Reading a nanobody interface on the Tranquillimonas rosea Hint domain-containing protein, mutation by mutation

W98 is the most distinctive residue of this site: a tryptophan on a helix of the target, with R99, R101, A102 and L103 close by in sequence. Around that helix, the target offers R115 and two loop stretches, R72 to S74 and V117 to Y121. The target is the Hint domain-containing protein from Tranquillimonas rosea, and the binder is a nanobody. Every structure and binding outcome below is computed, not measured in a laboratory.

Target sequence: MSHGSATVPSRPHGAPALGGIAPGTLVMTAQGARPIEALAPGDRIVTRDAGMMRLLDLRVRQLAGVRPCRIRPSALAHDRPGSDVILAPTQRVFVRGWRARALYGTRFAQVPVSRLVDGTYIARLAPRTLRVIEPVFEQAHIIYAGGIELAAATPLTATA

Starting nanobody: QVQLQESGGGLVQAGGSLRLSCAKSGRGFKLLLVGWFRQAPGKEREFVAAIKMLSGDTNYADSVKGRFTILRDKGMNTAYLQMNSLEPEDTAVYYCAALVYDLVRNRPEDFWGQGTQVTVSS

In silico complex, binder last:
Amino acid sequence: MSHGSATVPSRPHGAPALGGIAPGTLVMTAQGARPIEALAPGDRIVTRDAGMMRLLDLRVRQLAGVRPCRIRPSALAHDRPGSDVILAPTQRVFVRGWRARALYGTRFAQVPVSRLVDGTYIARLAPRTLRVIEPVFEQAHIIYAGGIELAAATPLTATA
Amino acid sequence: QVQLQESGGGLVQAGGSLRLSCAKSGRGFKLLLVGWFRQAPGKEREFVAAIKMLSGDTNYADSVKGRFTILRDKGMNTAYLQMNSLEPEDTAVYYCAALVYDLVRNRPEDFWGQGTQVTVSS
């Protein structure tokens, strides 16, 4: 029943979970930073792992009773006004370098944001209904959203 | 220019103890995650211990479990590595790394210290 990660011996956290990024999050594209809800299939999105990649789809869901994670923006010129990035707790964040070794014993990891809560930069919020969006690509890619490296989605499988 | 600084290294007899500190100079910062790494001559840098500064959650390499304890201060400004029951195999340069949150710029950044030598004699 359980499914392991390909490169990281991370602990399973229930069923394979879908991610989710709240509307308003700025995604780096060929035309600069754009709100995630404004993206459309065919748009060229900057990826960490593969350069510009064509967006296949946007997956939109409503999550009831979820405890989202809030991340303060880190690097964008407009981050000062308190414009937060809100993620489903299951949204995977790309972790590399010494932090991946320290936290997971690997050179790289993609982990749910809920496991990175630090109370200052990343905090867990009270339960709410949350609309979330996942950019979907033909293959797994890492995008830049809100100054953070986030795993994008792939098409759902029949056995998911 | 802000840097992490390790301190507390030195020469100690086997079976002895040392406490290393890792601190960041300046104001307006909080350490979010601190990791200790070490590099013996001719070896690659290896992980030793880490602490999430807010929760206090820790992680240790198997080779140091039960002998080393990573600690933090309440202000999230300093982390410590208490090293007990030291063995000659623990001889290395010890480095701290930290994820530091800049309260003024509202963004995190990674820093490495310059290292402190620990030498354990027989």

Residues are numbered sequentially along each chain shown, not by an antibody scheme. In the starting model, the binder's L33, F37, A97, D110 and W112 all touch target W98. D110 also forms a salt bridge with target R99. CDR2 contributes K52, L54 and N59, which reach target R115, D118 and A102 respectively, while Y101 in CDR3 meets target T120 and Y121. Each variant below is made from the best design so far and compared with it.

1. Y101 sits in CDR3 of the binder. What does Y101F do, keeping the aromatic ring but removing its hydroxyl?
Result: Y101F is predicted to bind better and becomes the best design so far. Y101 rests against target T120 and Y121, and F101 touches the same pair. Since the contacts match, the gain may come from no longer burying a polar hydroxyl, though the model does not prove this.

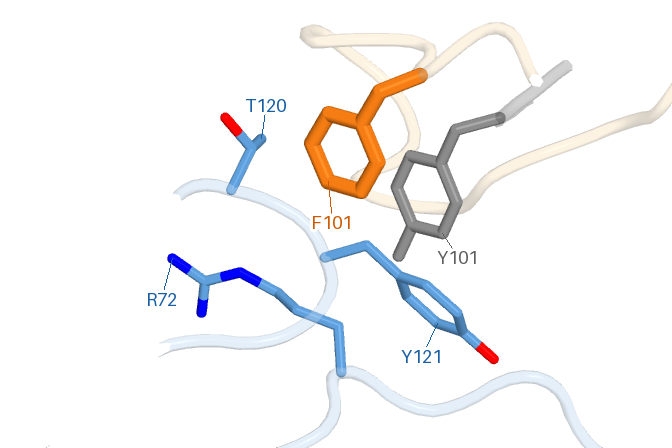
Y101F in close-up, with the old side chain gray, the new one orange, and target residues R72, T120 and Y121 blue. Each close-up shows one of several predicted models, with close polar atoms joined by dashes; the text counts only contacts that most of the models share.

2. P108 is also in CDR3. Does P108V, which swaps a rigid ring for a branched side chain, change anything?
Result: Predicted binding is unchanged, so P108 stays. Both proline and valine lie against target Y121. A plausible reading is that either compact, nonpolar side chain serves here.

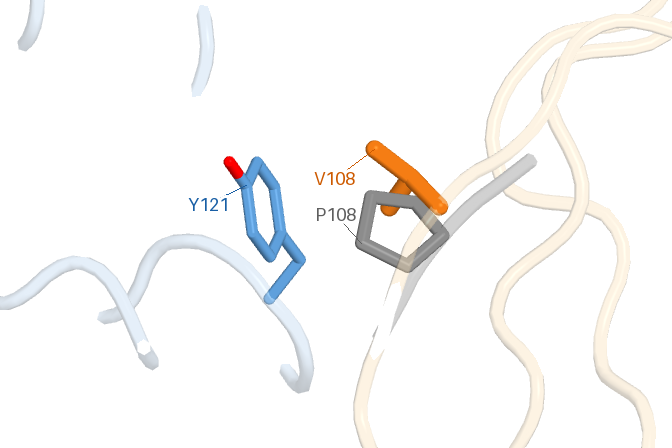
P108V in close-up beside target residue Y121.

3. Position 101 now holds phenylalanine. What if F101E puts a negative charge there?
Result: Predicted binding is weaker, and F101 is kept. F101 touches target T120 and Y121, whereas E101 keeps only Y121. The variant gains a salt bridge from binder R107 to target D79, but loses K52's hydrogen bond to the backbone of R115, L54's contact with D118 and D110's hydrogen bond to W98. A charged side chain probably replaces the aromatic contact poorly.

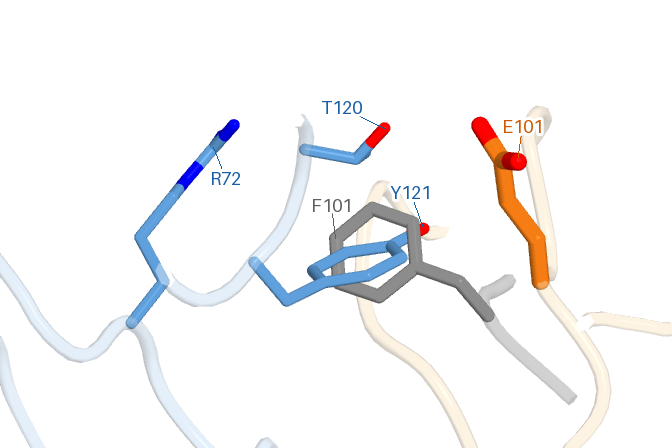
F101E in close-up, with target residues R72, T120 and Y121.

4. L54 belongs to CDR2. Is L54K, which brings a positive charge, a help or a hindrance?
Result: The modelled interface deteriorates badly, and L54 remains. Leucine rests against target D118; K54 makes only faint contact with D118, G119 and T120. Lysine's charge is opposite to that of D118, yet no salt bridge appears, so charge matching alone seems insufficient.

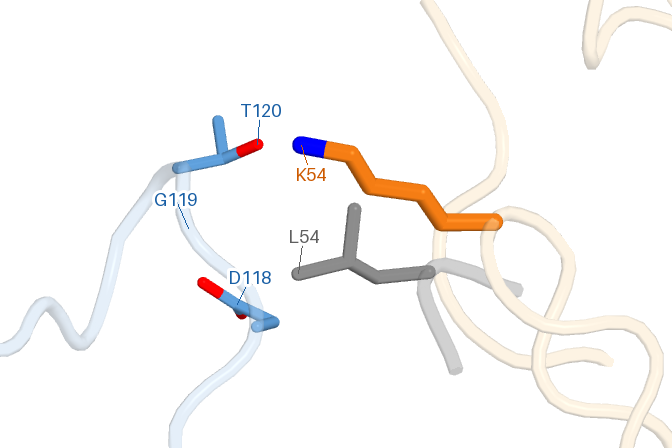
L54K in close-up, with target residues D118, G119 and T120.

5. L33 lies in CDR1. How does the interface respond to L33F, a larger and aromatic replacement?
Result: Predicted affinity holds level, and L33 is retained. L33 touches target W98, R99 and L103; F33 keeps all three and adds A102. Elsewhere, binder A50 loses A102, and K52 leaves L103 and comes near the like-charged R115. These gains and losses may offset one another.

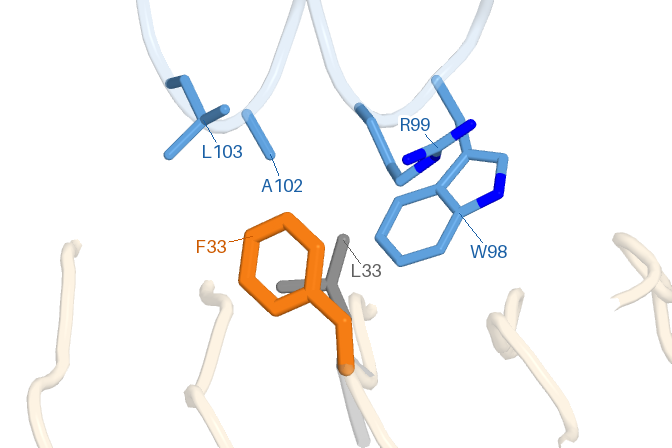
L33F in close-up, with target residues W98, R99, A102 and L103.

6. The binder has its own L103, in CDR3, distinct from the target's L103. What follows from L103M, another nonpolar side chain?
Result: This mutation is expected to reduce affinity greatly, so the binder keeps L103. Its leucine has only a slight contact with target T120, and M103 has no lasting one. The hydrogen bonds from K52 to the R115 backbone and from D110 to W98 also disappear. The direct contact is too small to explain such a large drop by itself.

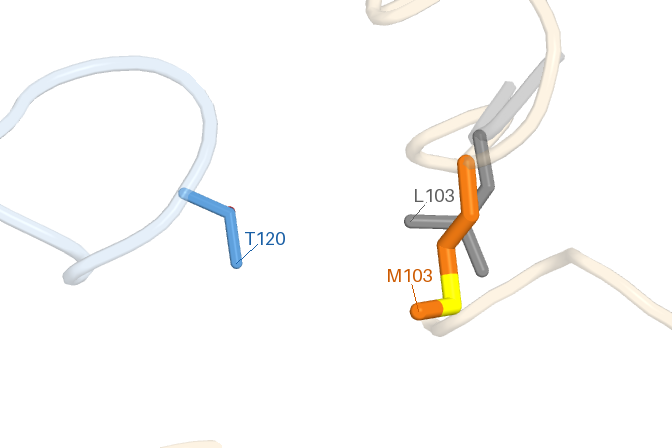
L103M on the binder in close-up, with target residue T120.

7. Back at position 101, can F101L succeed with a side chain that is nonpolar but not aromatic?
Result: Predicted binding is far weaker, and F101 stays in place. L101 still touches target Y121 but loses T120. The backbone of binder N106 gains a hydrogen bond to Y121, while K52 loses its bond to the R115 backbone. Leucine lacks the aromatic ring shared by tyrosine and phenylalanine, which may matter here.

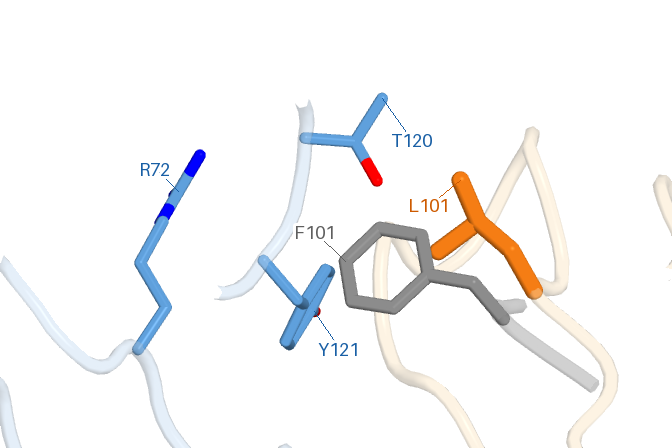
F101L in close-up, with target residues R72, T120 and Y121.

8. N59 is in CDR2. Does N59Q, with the same amide group on a longer side chain, make a difference?
Result: The prediction barely moves, and N59 is kept. The N59 side chain hydrogen-bonds to the backbone of target A102; Q59 only grazes that residue. This single hydrogen bond therefore seems to contribute little to the predicted outcome.

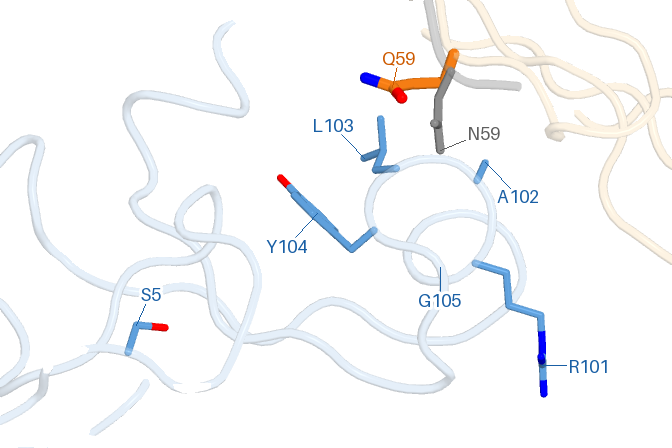
N59Q in close-up, with target residues S5, R101, A102, L103, Y104 and G105.

9. D110 is an acidic residue in CDR3. What becomes of the design with D110F, which trades charge for an aromatic ring?
Result: D110F is predicted to bind much worse and is not adopted. D110 touches and hydrogen-bonds to target W98 and forms a salt bridge with R99. The variant has no reliably modelled pose, so its new contacts cannot be read. Phenylalanine carries no negative charge to pair with R99, a likely part of the loss.

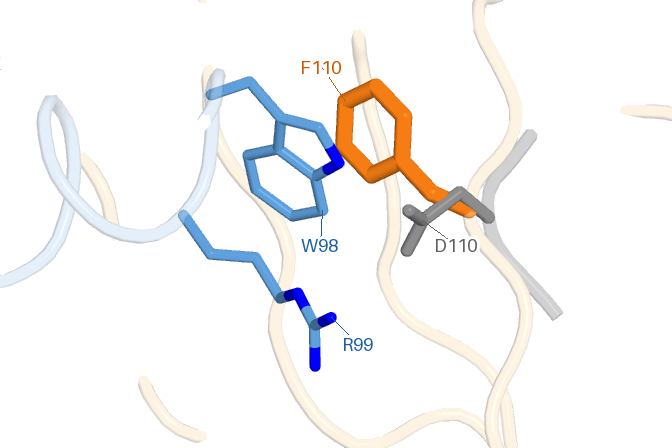
D110F in close-up, laid onto the earlier design's pose, with target residues W98 and R99.

10. N106 is another CDR3 residue. Is N106D, nearly the same size but negatively charged, an improvement?
Result: The modelled interface is much poorer, and N106 is retained. N106 touches and hydrogen-bonds to target R72, and D106 forms a salt bridge with it. Binder R107 also gains a salt bridge with D79, and P108 reaches A75, while L54 loses D118. The contacts do not account for so large a decline: added salt bridges do not guarantee a better prediction.

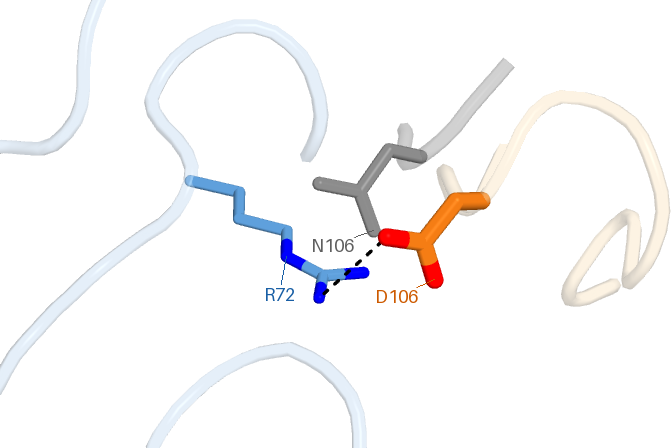
N106D in close-up, with target residue R72.

11. What happens at CDR1 position 33 when L33W introduces a still bulkier aromatic side chain?
Result: Predicted binding is about the same, and L33 stays. W33 keeps target W98 and L103, gains A102 and loses R99. The whole pose shifts: K30 meets T120, L32 meets Y121, and A50 exchanges A102 for W98, while K52 loses L103 and L54 loses D118. The site appears able to accommodate this bulk by rearranging.

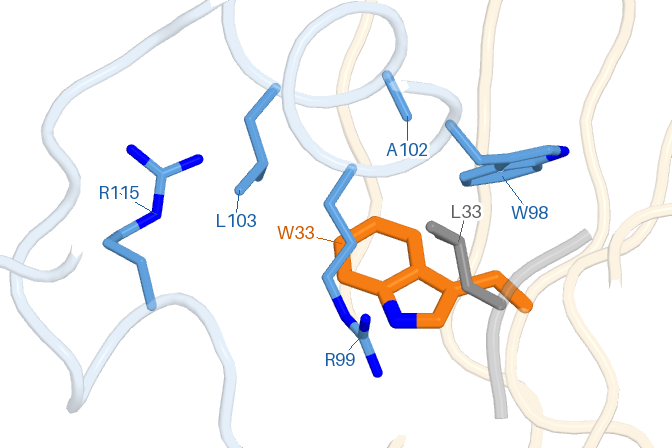
L33W in close-up, with target residues W98, R99, A102, L103 and R115.

12. A97 is a small residue in CDR3. Can A97F fill more space there?
Result: A97F is expected to reduce affinity sharply, so A97 remains. Alanine rests against target W98; with phenylalanine, no binding pose is modelled with confidence. Crowding by the much larger side chain is a reasonable inference.

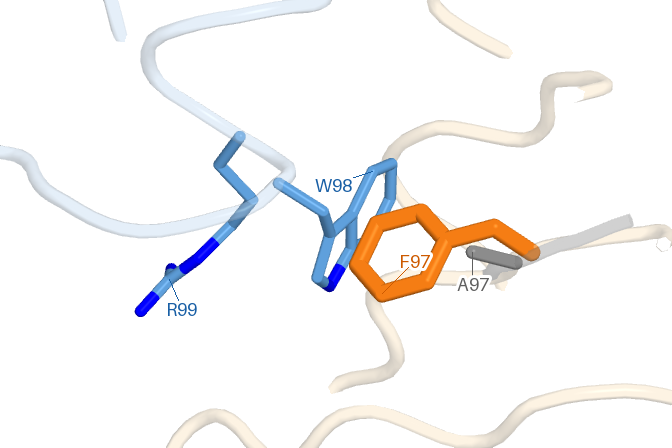
A97F in close-up, laid onto the earlier design's pose, with target residues W98 and R99.

13. Does position 33 accept an acid, as in L33D?
Result: Predicted binding is essentially unchanged, and L33 is kept. D33 still touches target W98 and L103 and forms a salt bridge with R99. Meanwhile D110 loses its own salt bridge with R99 and its packing against W98, and K52 loses the R115 backbone. One acid seems to take over R99 from the other, which may explain the level result.

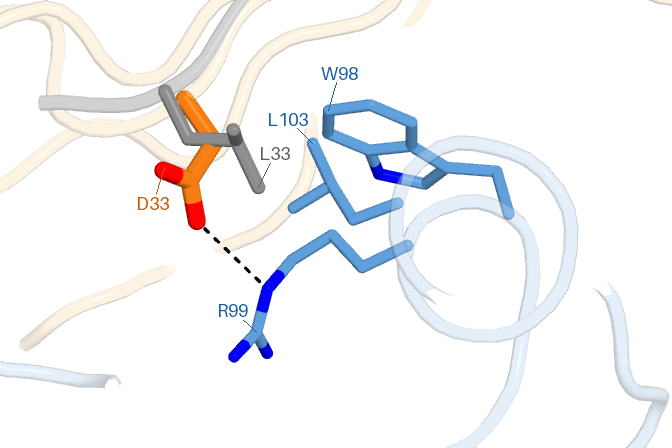
L33D in close-up, with target residues W98, R99 and L103.

14. What does D110G do, removing the side chain of that CDR3 acid altogether?
Result: Predicted binding is much weaker, and D110 stays. The contacts with target W98 and the salt bridge with R99 have no side chain left to make them, and the model gives no dependable pose. As with D110F, losing the negative charge opposite R99 is a likely contributor.

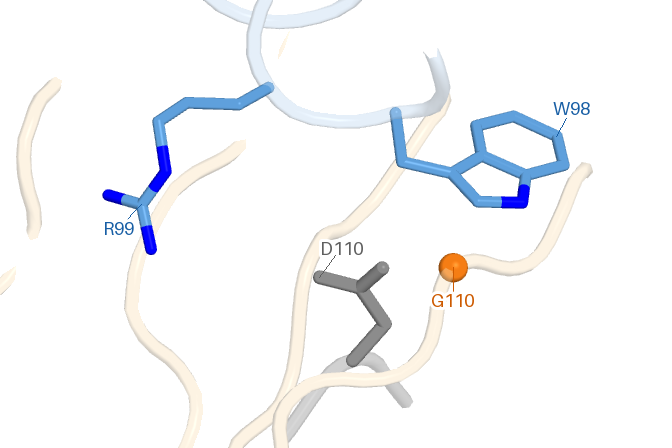
D110G in close-up, with target residues W98 and R99.

15. CDR2 position 54 still holds leucine. How does L54Y, a larger aromatic side chain with a hydroxyl, compare?
Result: Predicted binding is improved, and L54Y is carried forward in the best design so far. Where L54 touches only target D118, Y54 spans V117, D118 and G119, although A50 loses A102. The larger aromatic surface probably helps cover this loop.

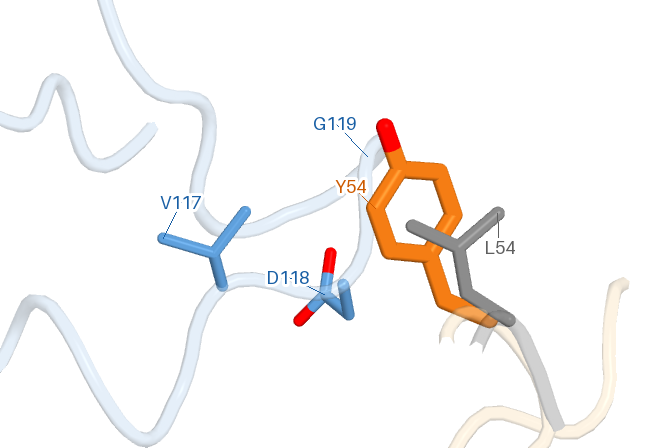
L54Y in close-up, with target residues V117, D118 and G119.

16. How does L33R, long and positively charged, fare in CDR1?
Result: The modelled interface collapses, and L33 is kept. The leucine's contacts with target W98, R99 and L103 give way to a variant without a trustworthy pose. Repulsion from the positive charges of R99 and R115 is a plausible cause.

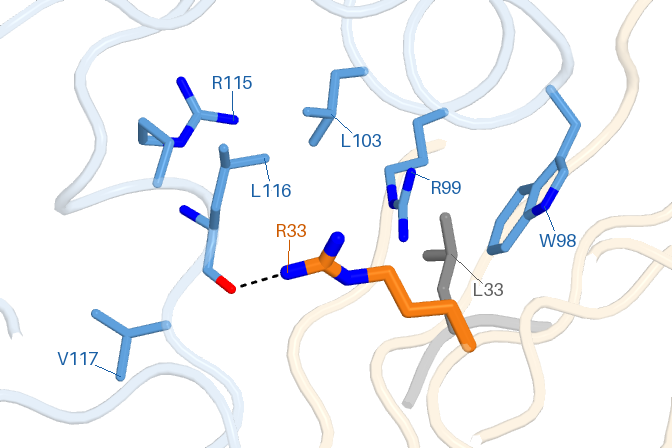
L33R in close-up, with target residues W98, R99, L103, R115, L116 and V117.

17. Is L33M, a flexible nonpolar side chain, a fair stand-in for leucine?
Result: L33M is predicted to bind far worse, and leucine is retained. M33 holds on to target W98 but loses R99 and L103. Methionine is nonpolar too, so polarity cannot be the reason; the lost contacts may be.

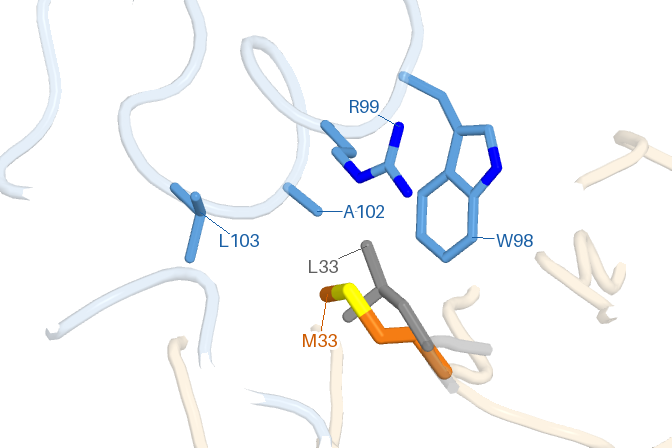
L33M in close-up, with target residues W98, R99, A102 and L103.

The overall best design carries Y101F and L54Y, and its predicted binding is far stronger than that of the starting nanobody.

Final nanobody: QVQLQESGGGLVQAGGSLRLSCAKSGRGFKLLLVGWFRQAPGKEREFVAAIKMYSGDTNYADSVKGRFTILRDKGMNTAYLQMNSLEPEDTAVYYCAALVFDLVRNRPEDFWGQGTQVTVSS

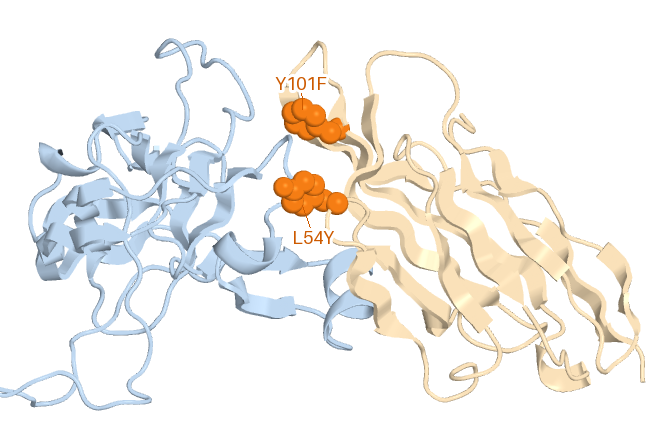
The whole final complex, with the target pale blue, the binder pale orange, and the side chains that differ from the start shown as orange spheres.

What does this target want from a binder? Around target W98 and R99, the predictions favor an acid at 110 and a small residue at 97; both replacements of D110 and the one large side chain tried at 97 fare much worse. Position 33 is more permissive: leucine, phenylalanine, tryptophan and aspartate score alike, and all touch both W98 and L103. Arginine and methionine there are best avoided.

Along the loop from V117 to Y121, the predictions favor aromatic side chains: phenylalanine at 101, ahead of tyrosine and well ahead of leucine or glutamate, and tyrosine at 54, ahead of leucine, with lysine far behind. Valine can replace proline at 108, and glutamine can replace asparagine at 59, without a predicted cost. N106 and the binder's L103 are best left alone, although the contacts do not fully explain why. F37, F47 and W112 also line the interface, but no variant tests them. The broader caution is to avoid judging a mutation by an added charge or salt bridge alone.